Target, diheme cytochrome c-553 from Bacteroidota: MKRFLYLATVAMSTAFIACNETAGKDGDKEPVTEAQLAARGKYLVTVIGCGDCHTPKIMTPQGPVPDTTKLLSGYDVAAGPLGQFDTAITRDGRWALLKGDLTAAVGPWGITYAANLTPDDTGLGGWTYDNFRRAIKEGKYRGVEQSRPLMPPMPTQSLAQLTDEDVKSIYEYLKTIKPVKNLVPQAVLNPPPPPAAH

Starting design, a 76-residue minibinder: MIEIISKETGINYEYGFGILRIRVKASKEELKEAVEILKKEAEKFKKENGFDSFESLVFPQSDDLIQIEFEFRKKQ

Modelled complex:
Amino acid sequence: MKRFLYLATVAMSTAFIACNETAGKDGDKEPVTEAQLAARGKYLVTVIGCGDCHTPKIMTPQGPVPDTTKLLSGYDVAAGPLGQFDTAITRDGRWALLKGDLTAAVGPWGITYAANLTPDDTGLGGWTYDNFRRAIKEGKYRGVEQSRPLMPPMPTQSLAQLTDEDVKSIYEYLKTIKPVKNLVPQAVLNPPPPPAAH
Amino acid sequence: MIEIISKETGINYEYGFGILRIRVKASKEELKEAVEILKKEAEKFKKENGFDSFESLVFPQSDDLIQIEFEFRKKQ
Repeated sequence: MKRFLYLATVAMSTAFIACNETAGKDGDKEPVTEAQLAARGKYLVTVIGCGDCHTPKIMTPQGPVPDTTKLLSGYDVAAGPLGQFDTAITRDGRWALLKGDLTAAVGPWGITYAANLTPDDTGLGGWTYDNFRRAIKEGKYRGVEQSRPLMPPMPTQSLAQLTDEDVKSIYEYLKTIKPVKNLVPQAVLNPPPPPAAH
Repeated sequence: MIEIISKETGINYEYGFGILRIRVKASKEELKEAVEILKKEAEKFKKENGFDSFESLVFPQSDDLIQIEFEFRKKQ
């Protein structure tokens, strides 16, 4: 009784094999287009959450919402400076401060600002893929081989896990978004802590 | 041999920083020479805009196109 069910399954498998032979080419894969890479890049940028820190927000009574006119444009200089605040809580490394819209952070490393990821000249407009790949995979500031590391809160160790194709996908997507002119401030970096006295 | 293709600037006086971005037609072998020549432009920009220091970043773009950025900072 159960052997007749397996015979039907085998016949279905044989039909699929025959269909594949009559359908033409075996084993060939179509090249992935830039549009297909960009579509996957949009998905990856969304689920990784690049916009959480790199997109300015509009503050509402219900909390911050993304400013979609400034998608991925980084810390919005036109909204004004960070202002005055006391950084003492961050000095021992137990706490960091995040700006309410997440586009700036203060920690033991100093002050960091979310970069402009748009294809504008104030963003990624002058970047090659090699610059982008090195920034993402190797955590290098501006993707320059001999530069300093990217600083927190950029999740460089997690981003280094991306495949080369997914990094390319993100790069292709970022080239397609609206350019936004926004010259983000340089980080203000603290010196490294001294070695332990003991 | 070294030809300036474009020059762009950005200044934020409240944050005390500036950028001078220069794209040059030059080979990778000419890179050090191009940086040294363009440092004179950066010194002029620094003095004219009241900056205290600058650093250079080099972005090779293609076989004959290099982007050089000078990042300026005020002493805090």

The site is mostly loops. It includes the target's acidic D121, exposed backbone at G125 and G126 beside W127, a patch formed by Y141, R142 and V144, a largely nonpolar stretch from L183 to V188, and a loop around P81. The binder meets it with four strands and a loop. All structures and effects on binding described here are computed predictions, not laboratory measurements.

## Variant 1

The mutations are G10->V, Q61->L and S62->K. Binder G10 grazes target L183, Q61 hydrogen-bonds to the target's G126 backbone, and S62 has no stable contact.

Status of the trio: predicted affinity about level with the starting design, which is kept. V10 rests on target L183 and L61 on G126, while K62 pairs its backbone with that of G126 and sits near the like-charged K175. Gains and losses may cancel.

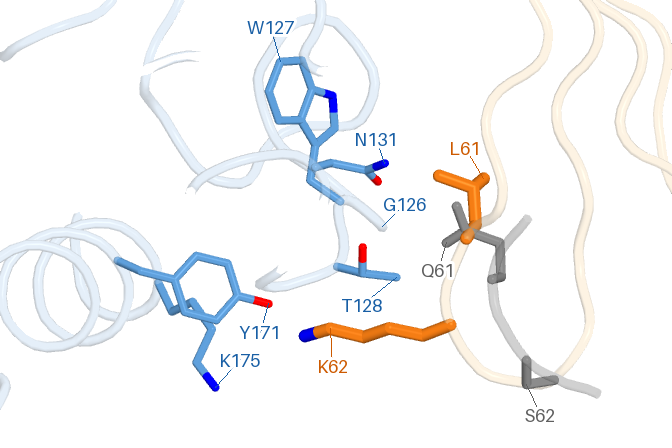
Q61->L and S62->K near target G126, W127, Y171 and K175, with old side chains gray, new ones orange and target residues blue. In every panel, a dashed line is a polar contact in that particular model; some don't hold up in repeat predictions, and the text doesn't count them.

## Variant 2

This variant combines E8->D, E69->Y and F72->G. Binder E8 lies against target D121 despite their like charges, E69 forms a salt bridge with R142, and the F72 backbone hydrogen-bonds to Q186.

One would expect it to bind more weakly than the starting design, and it is dropped. No reliable pose emerges. Losing the salt bridge is a plausible cause, but the mutations cannot be separated.

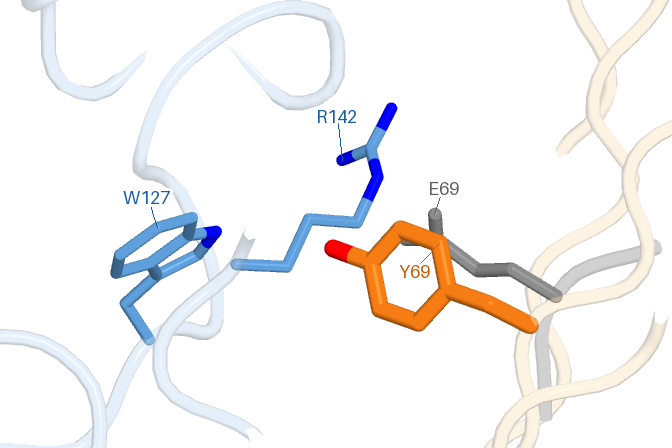
E69->Y with target W127 and R142.

## Variant 3

Next come R21->H, E71->D and R73->G. Binder R21 hydrogen-bonds to the target's D121 backbone, E71 engages target Y141 and R142, and R73 bonds to Q186 and the A187 backbone.

Flagging this set: predicted to be looser than the starting design, so not kept. Its placement is uncertain; the shorter replacements may fail to reach the old partners.

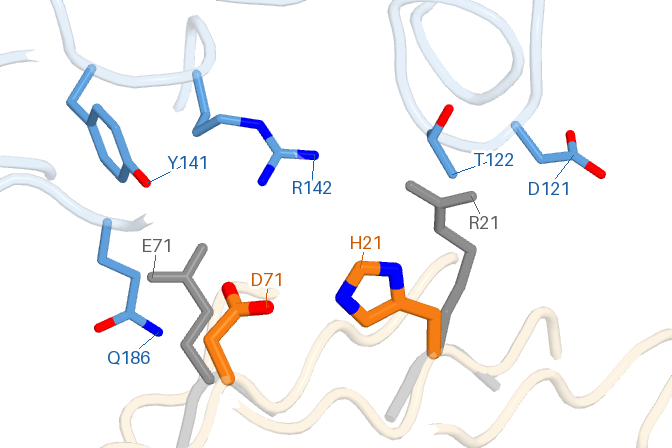
R21->H and E71->D, laid onto the earlier design's pose, with target D121, Y141, R142 and Q186.

## Variant 4

R23->Q alone changes the binder arginine that forms a salt bridge with target D121.

Status of R23->Q: predicted affinity diminished versus the starting design, so R23 stays. There is no dependable pose to inspect, but glutamine is neutral and shorter, which suggests that the charge pairing helps anchor the binder.

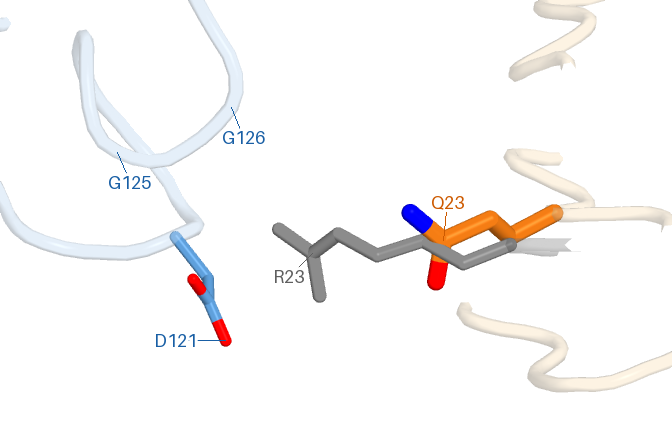
R23->Q with target D121, G125 and G126.

## Variant 5

Here R21->V and R23->K accompany F59->A. Both binder arginines contact target D121, and F59 lies against target N131, R142 and V144.

Weaker binding than the starting design is expected, and the variant is set aside. The pose is again unresolved. Lysine keeps the charge but not arginine's geometry, and alanine gives up most of the ring's surface; any of the three changes could contribute.

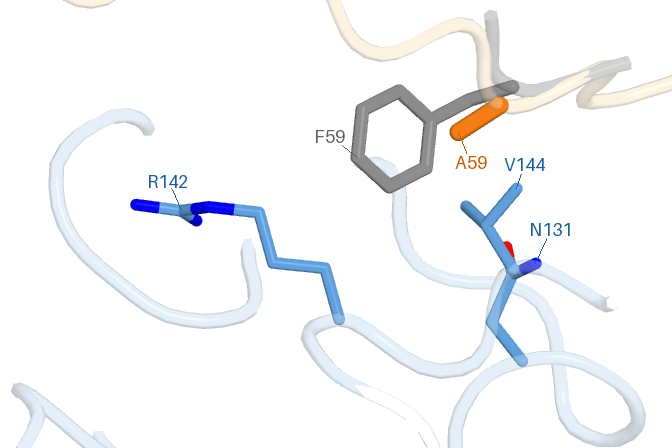
F59->A with target N131, R142 and V144.

## Variant 6

F59->M is combined with Q61->L and S62->K. In the starting design, F59 covers target N131, R142 and V144, Q61 bonds to the G126 backbone, and S62 has no regular partner.

Flagging this combination: predicted to be far tighter, it becomes the best design so far. The pose shifts, and all three new residues reach target W127. K62 also pairs backbones with G126, touches T128 and hydrogen-bonds to Y171. Binder E8 trades its repulsion from target D121 for a salt bridge with K181.

Variant 1 shares L61 and K62, so flexible methionine may be what lets this strand settle. That variant also carries G10->V, however, so the comparison does not isolate M59.

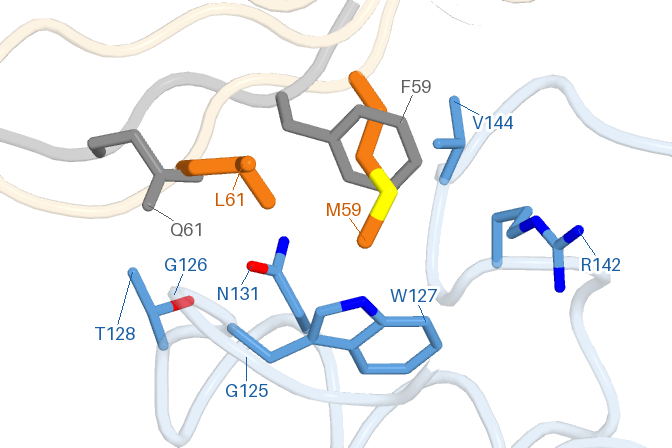
F59->M and Q61->L with target G126, W127, N131, R142 and V144.

## Variant 7

The mutation is E71->F. In the shifted pose, binder E71 only leans on target Q186.

Status of E71->F: predicted affinity improved over the best design so far, and it is carried forward. F71 keeps the Q186 contact and adds target Y141. With the glutamate no longer in a salt bridge, an aromatic ring beside the tyrosine probably makes better use of the position.

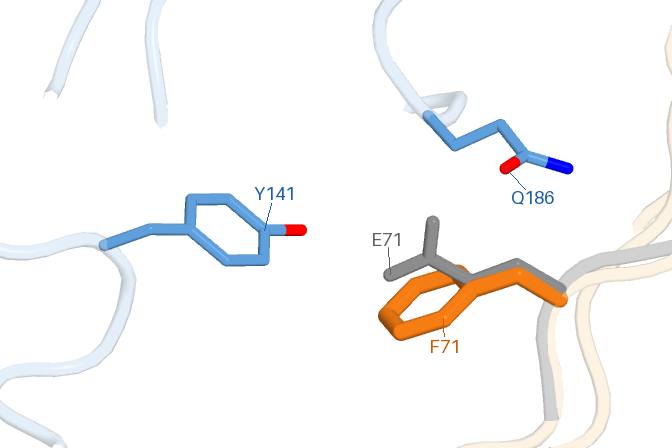
E71->F with target Y141 and Q186.

## Variant 8

R21->L is paired with K75->Q. Binder R21 bonds to the target backbone at D121 and T122, touches L183 and sits near the positive R142. Binder K75, in a loop, makes no lasting contact.

One would expect this variant to bind more tightly than the best design so far, and both mutations are kept. L21 stays on target L183, Q75 remains free, and binder E69 gains a hydrogen bond and packing with target Y141. Relief of repulsion from R142 is a likely reason, though R21->L is not tested alone.

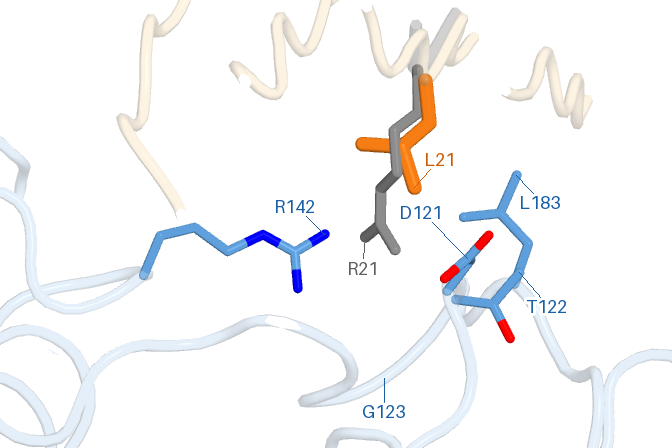
R21->L with target D121, T122, R142 and L183.

## Variant 9

The mutations are G10->V, Y15->Q and R23->Q. Binder G10 brushes target L183, and Y15 rests on I111 and V188. R23 holds target D121 by a salt bridge and bonds to the D121 and G125 backbones.

Flagging these three: predicted to be far looser than the best design so far, and discarded. V10 meets target V77 and L183, Q15 moves to P81, and Q23 merely touches D121. Losing the arginine's polar contacts fits variant 4, and losing the tyrosine's packing may add to the cost.

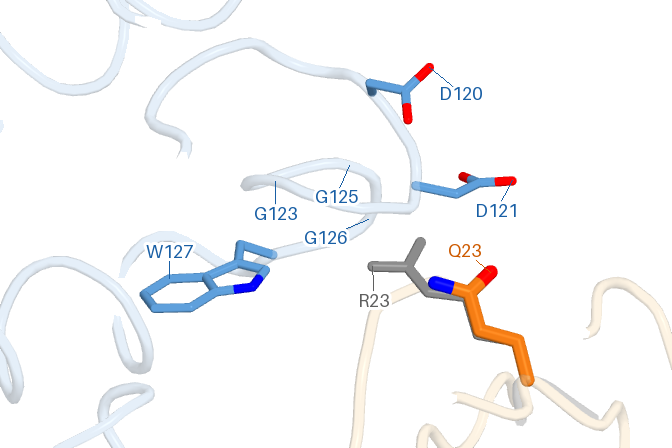
R23->Q with target D120, D121, G125 and G126.

## Variant 10

E69->K reverses a charge on the binder's fourth strand. E69 forms a salt bridge with target R142 and both touches and hydrogen-bonds to Y141.

Status of E69->K: computed affinity lower than for the best design so far, so E69 stays. K69 still bonds to Y141 but places a positive charge beside R142, presumably turning attraction into repulsion.

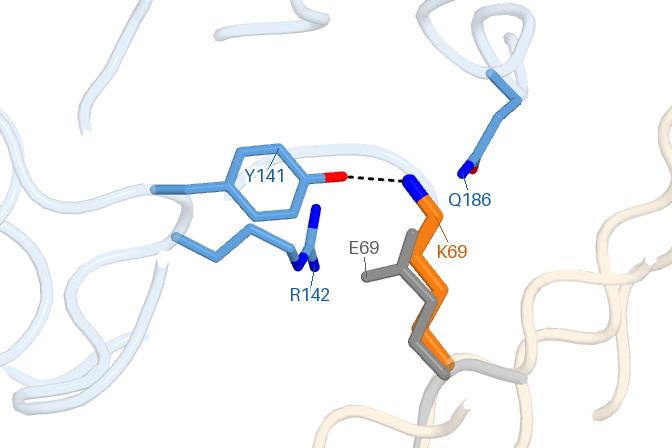
E69->K with target Y141, R142 and Q186.

## Variant 11

This variant carries E14->V, L57->F and M59->F. Binder E14 touches target P81 and bonds to the L82 and G83 backbones. L57 covers target Y141, R142 and V144, and M59 covers W127, N131, R142 and V144.

Much weaker binding is expected than for the best design so far, which stands. V14 loses the backbone bonds, F57 adds target S147, and F59 loses N131. Binder E69 and F71 no longer pack against target Y141. The rings may crowd this patch, although the missing hydrogen bonds could matter as much.

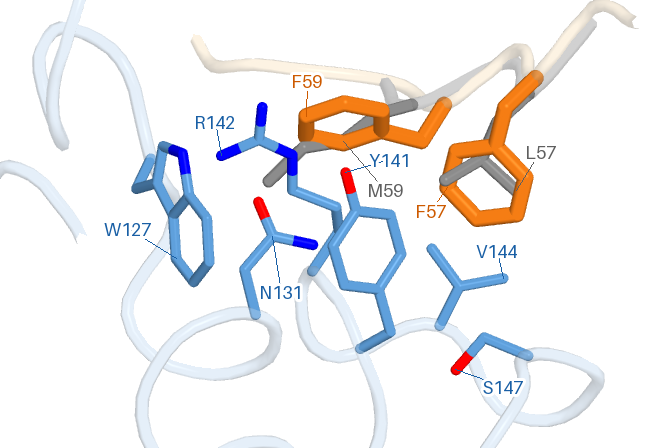
L57->F and M59->F with target W127, N131, Y141, R142, V144 and S147.

## Variant 12

F17->W, I19->V and E69->H are made together. Binder F17 lies on target Q186 and V188, I19 on L183, and E69 engages Y141 and R142.

Flagging the group: modelled as far looser than the best design so far, and not retained. W17 contacts target P185 instead, V19 stays on L183, and H69 hydrogen-bonds to R142 without a salt bridge. The lost charge pair is a likely contributor, as may be the departure of binder positions 15 and 17 from target V188.

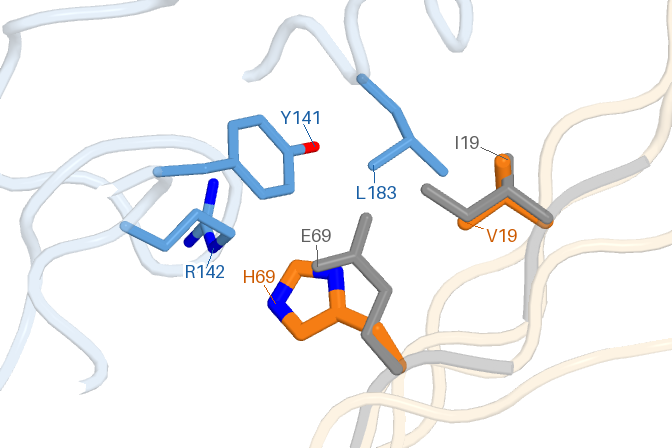
E69->H and I19->V with target Y141, R142 and L183.

## Variant 13

The mutations are E69->L and F72->L. Binder E69 pairs with target Y141 and R142, while F72 only skims Q186.

Status of the pair: predicted affinity diminished versus the best design so far, so neither is kept. L69 lies against R142 with no polar bond, and L72 remains peripheral. Every replacement tried for E69 has come with weaker predicted binding, which points to a need for the acid.

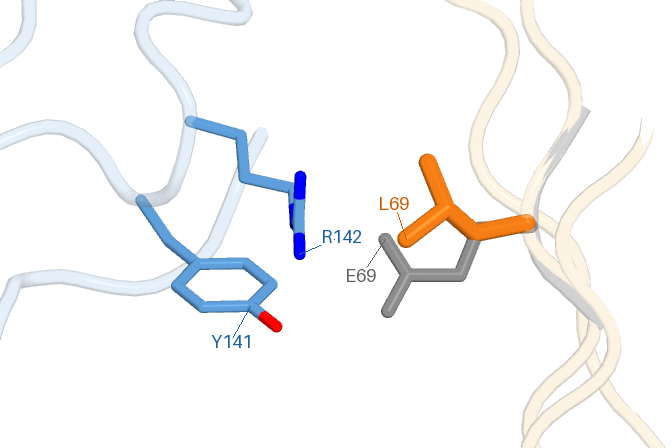
E69->L with target Y141 and R142.

## Variant 14

I37->E alters a position in the binder's first helix that has no stable target contact.

One would expect the variant to bind about as tightly as the best design so far, which is left unchanged. E37 finds no partner either, consistent with a position away from the interface.

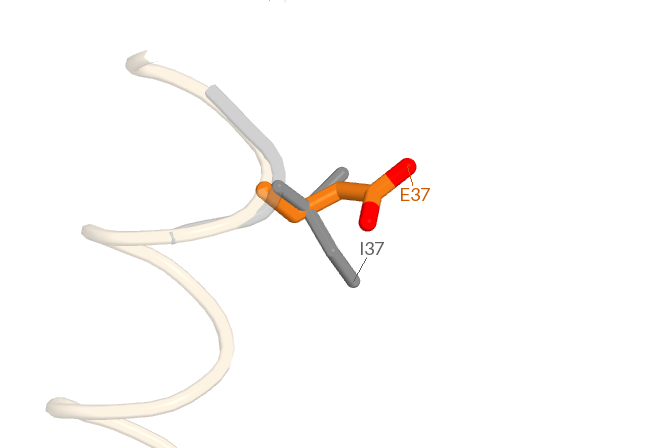
I37->E, with no target residue near enough to draw.

## Variant 15

I4->V, F17->N and G18->A are combined. Binder I4 has no steady partner, F17 rests on target Q186 and V188, and G18 just reaches Q186.

Flagging this set: predicted to be tighter than the best design so far, and all three are carried forward. V4 stays out of contact, N17 keeps Q186, and the A18 backbone now hydrogen-bonds to Q186. Binder E14 also gains packing with target L82. Alanine may steady the strand for the new bond, but no mutation is isolated.

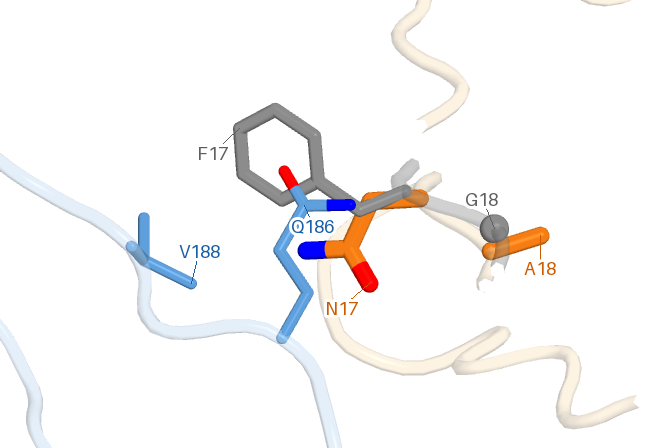
F17->N and G18->A with target Q186 and V188.

## Variant 16

Y13->E changes a binder loop and F54->Y the third strand. Neither original residue contacts the target consistently.

Status of these mutations: predicted affinity essentially retained from the best design so far, which is not replaced. Neither new side chain engages the target, which probably explains the lack of effect.

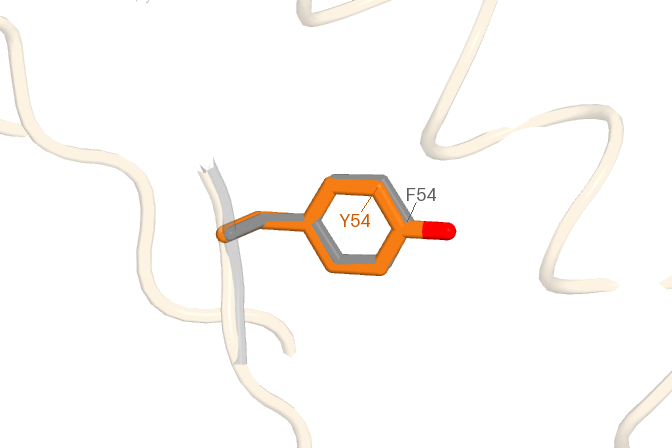
F54->Y, with no target residue close enough to show.

## The resulting design

The best design overall is variant 15: MIEVISKETGINYEYGNAILLIRVKASKEELKEAVEILKKEAEKFKKENGFDSFESLVMPLKDDLIQIEFFFRKQQ

It carries I4->V, F17->N, G18->A, R21->L, F59->M, Q61->L, S62->K, E71->F and K75->Q. It is predicted to bind far better than the start, with a confidently modelled interface.

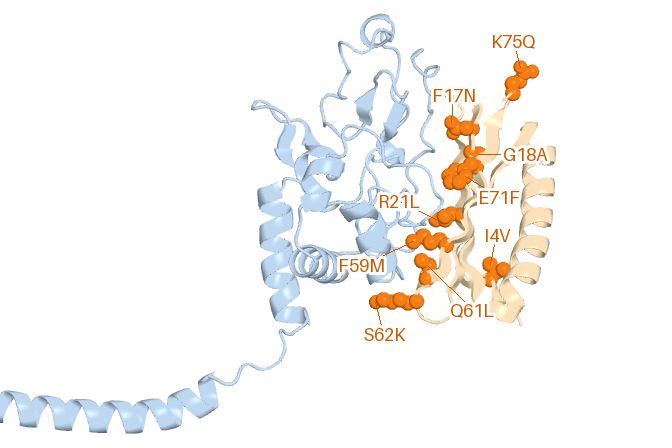
The final complex, with the target pale blue, the binder pale orange and side chains that differ from the start as orange spheres.

## What this target wants

The predictions favor two complementary charges on the binder: arginine at 23 for target D121 and the nearby backbone, and glutamate at 69 for target R142 and Y141. Single mutations support both.

Around them, the predictions favor nonpolar packing. Binder L57, M59 and L61 spread aliphatic side chains across target W127, Y141, R142 and V144. An aromatic ring at 71 meets target Y141, and binder I19 and L21 cover L183.

Hydrogen bonds involving backbone complete the modelled interface: binder K62 with target G126, A18 with Q186, and E14 with L82 and G83. Binder Y15 adds packing against target I111 and V188. Evidence for these positions comes only from combined mutations.

The predictions argue against neutralizing binder position 23, replacing the acid at 69, or placing positive charge beside target R142. Less certainly, they disfavor aromatic rings at 57 and 59 together. Mutations confined to positions outside the interface make little predicted difference.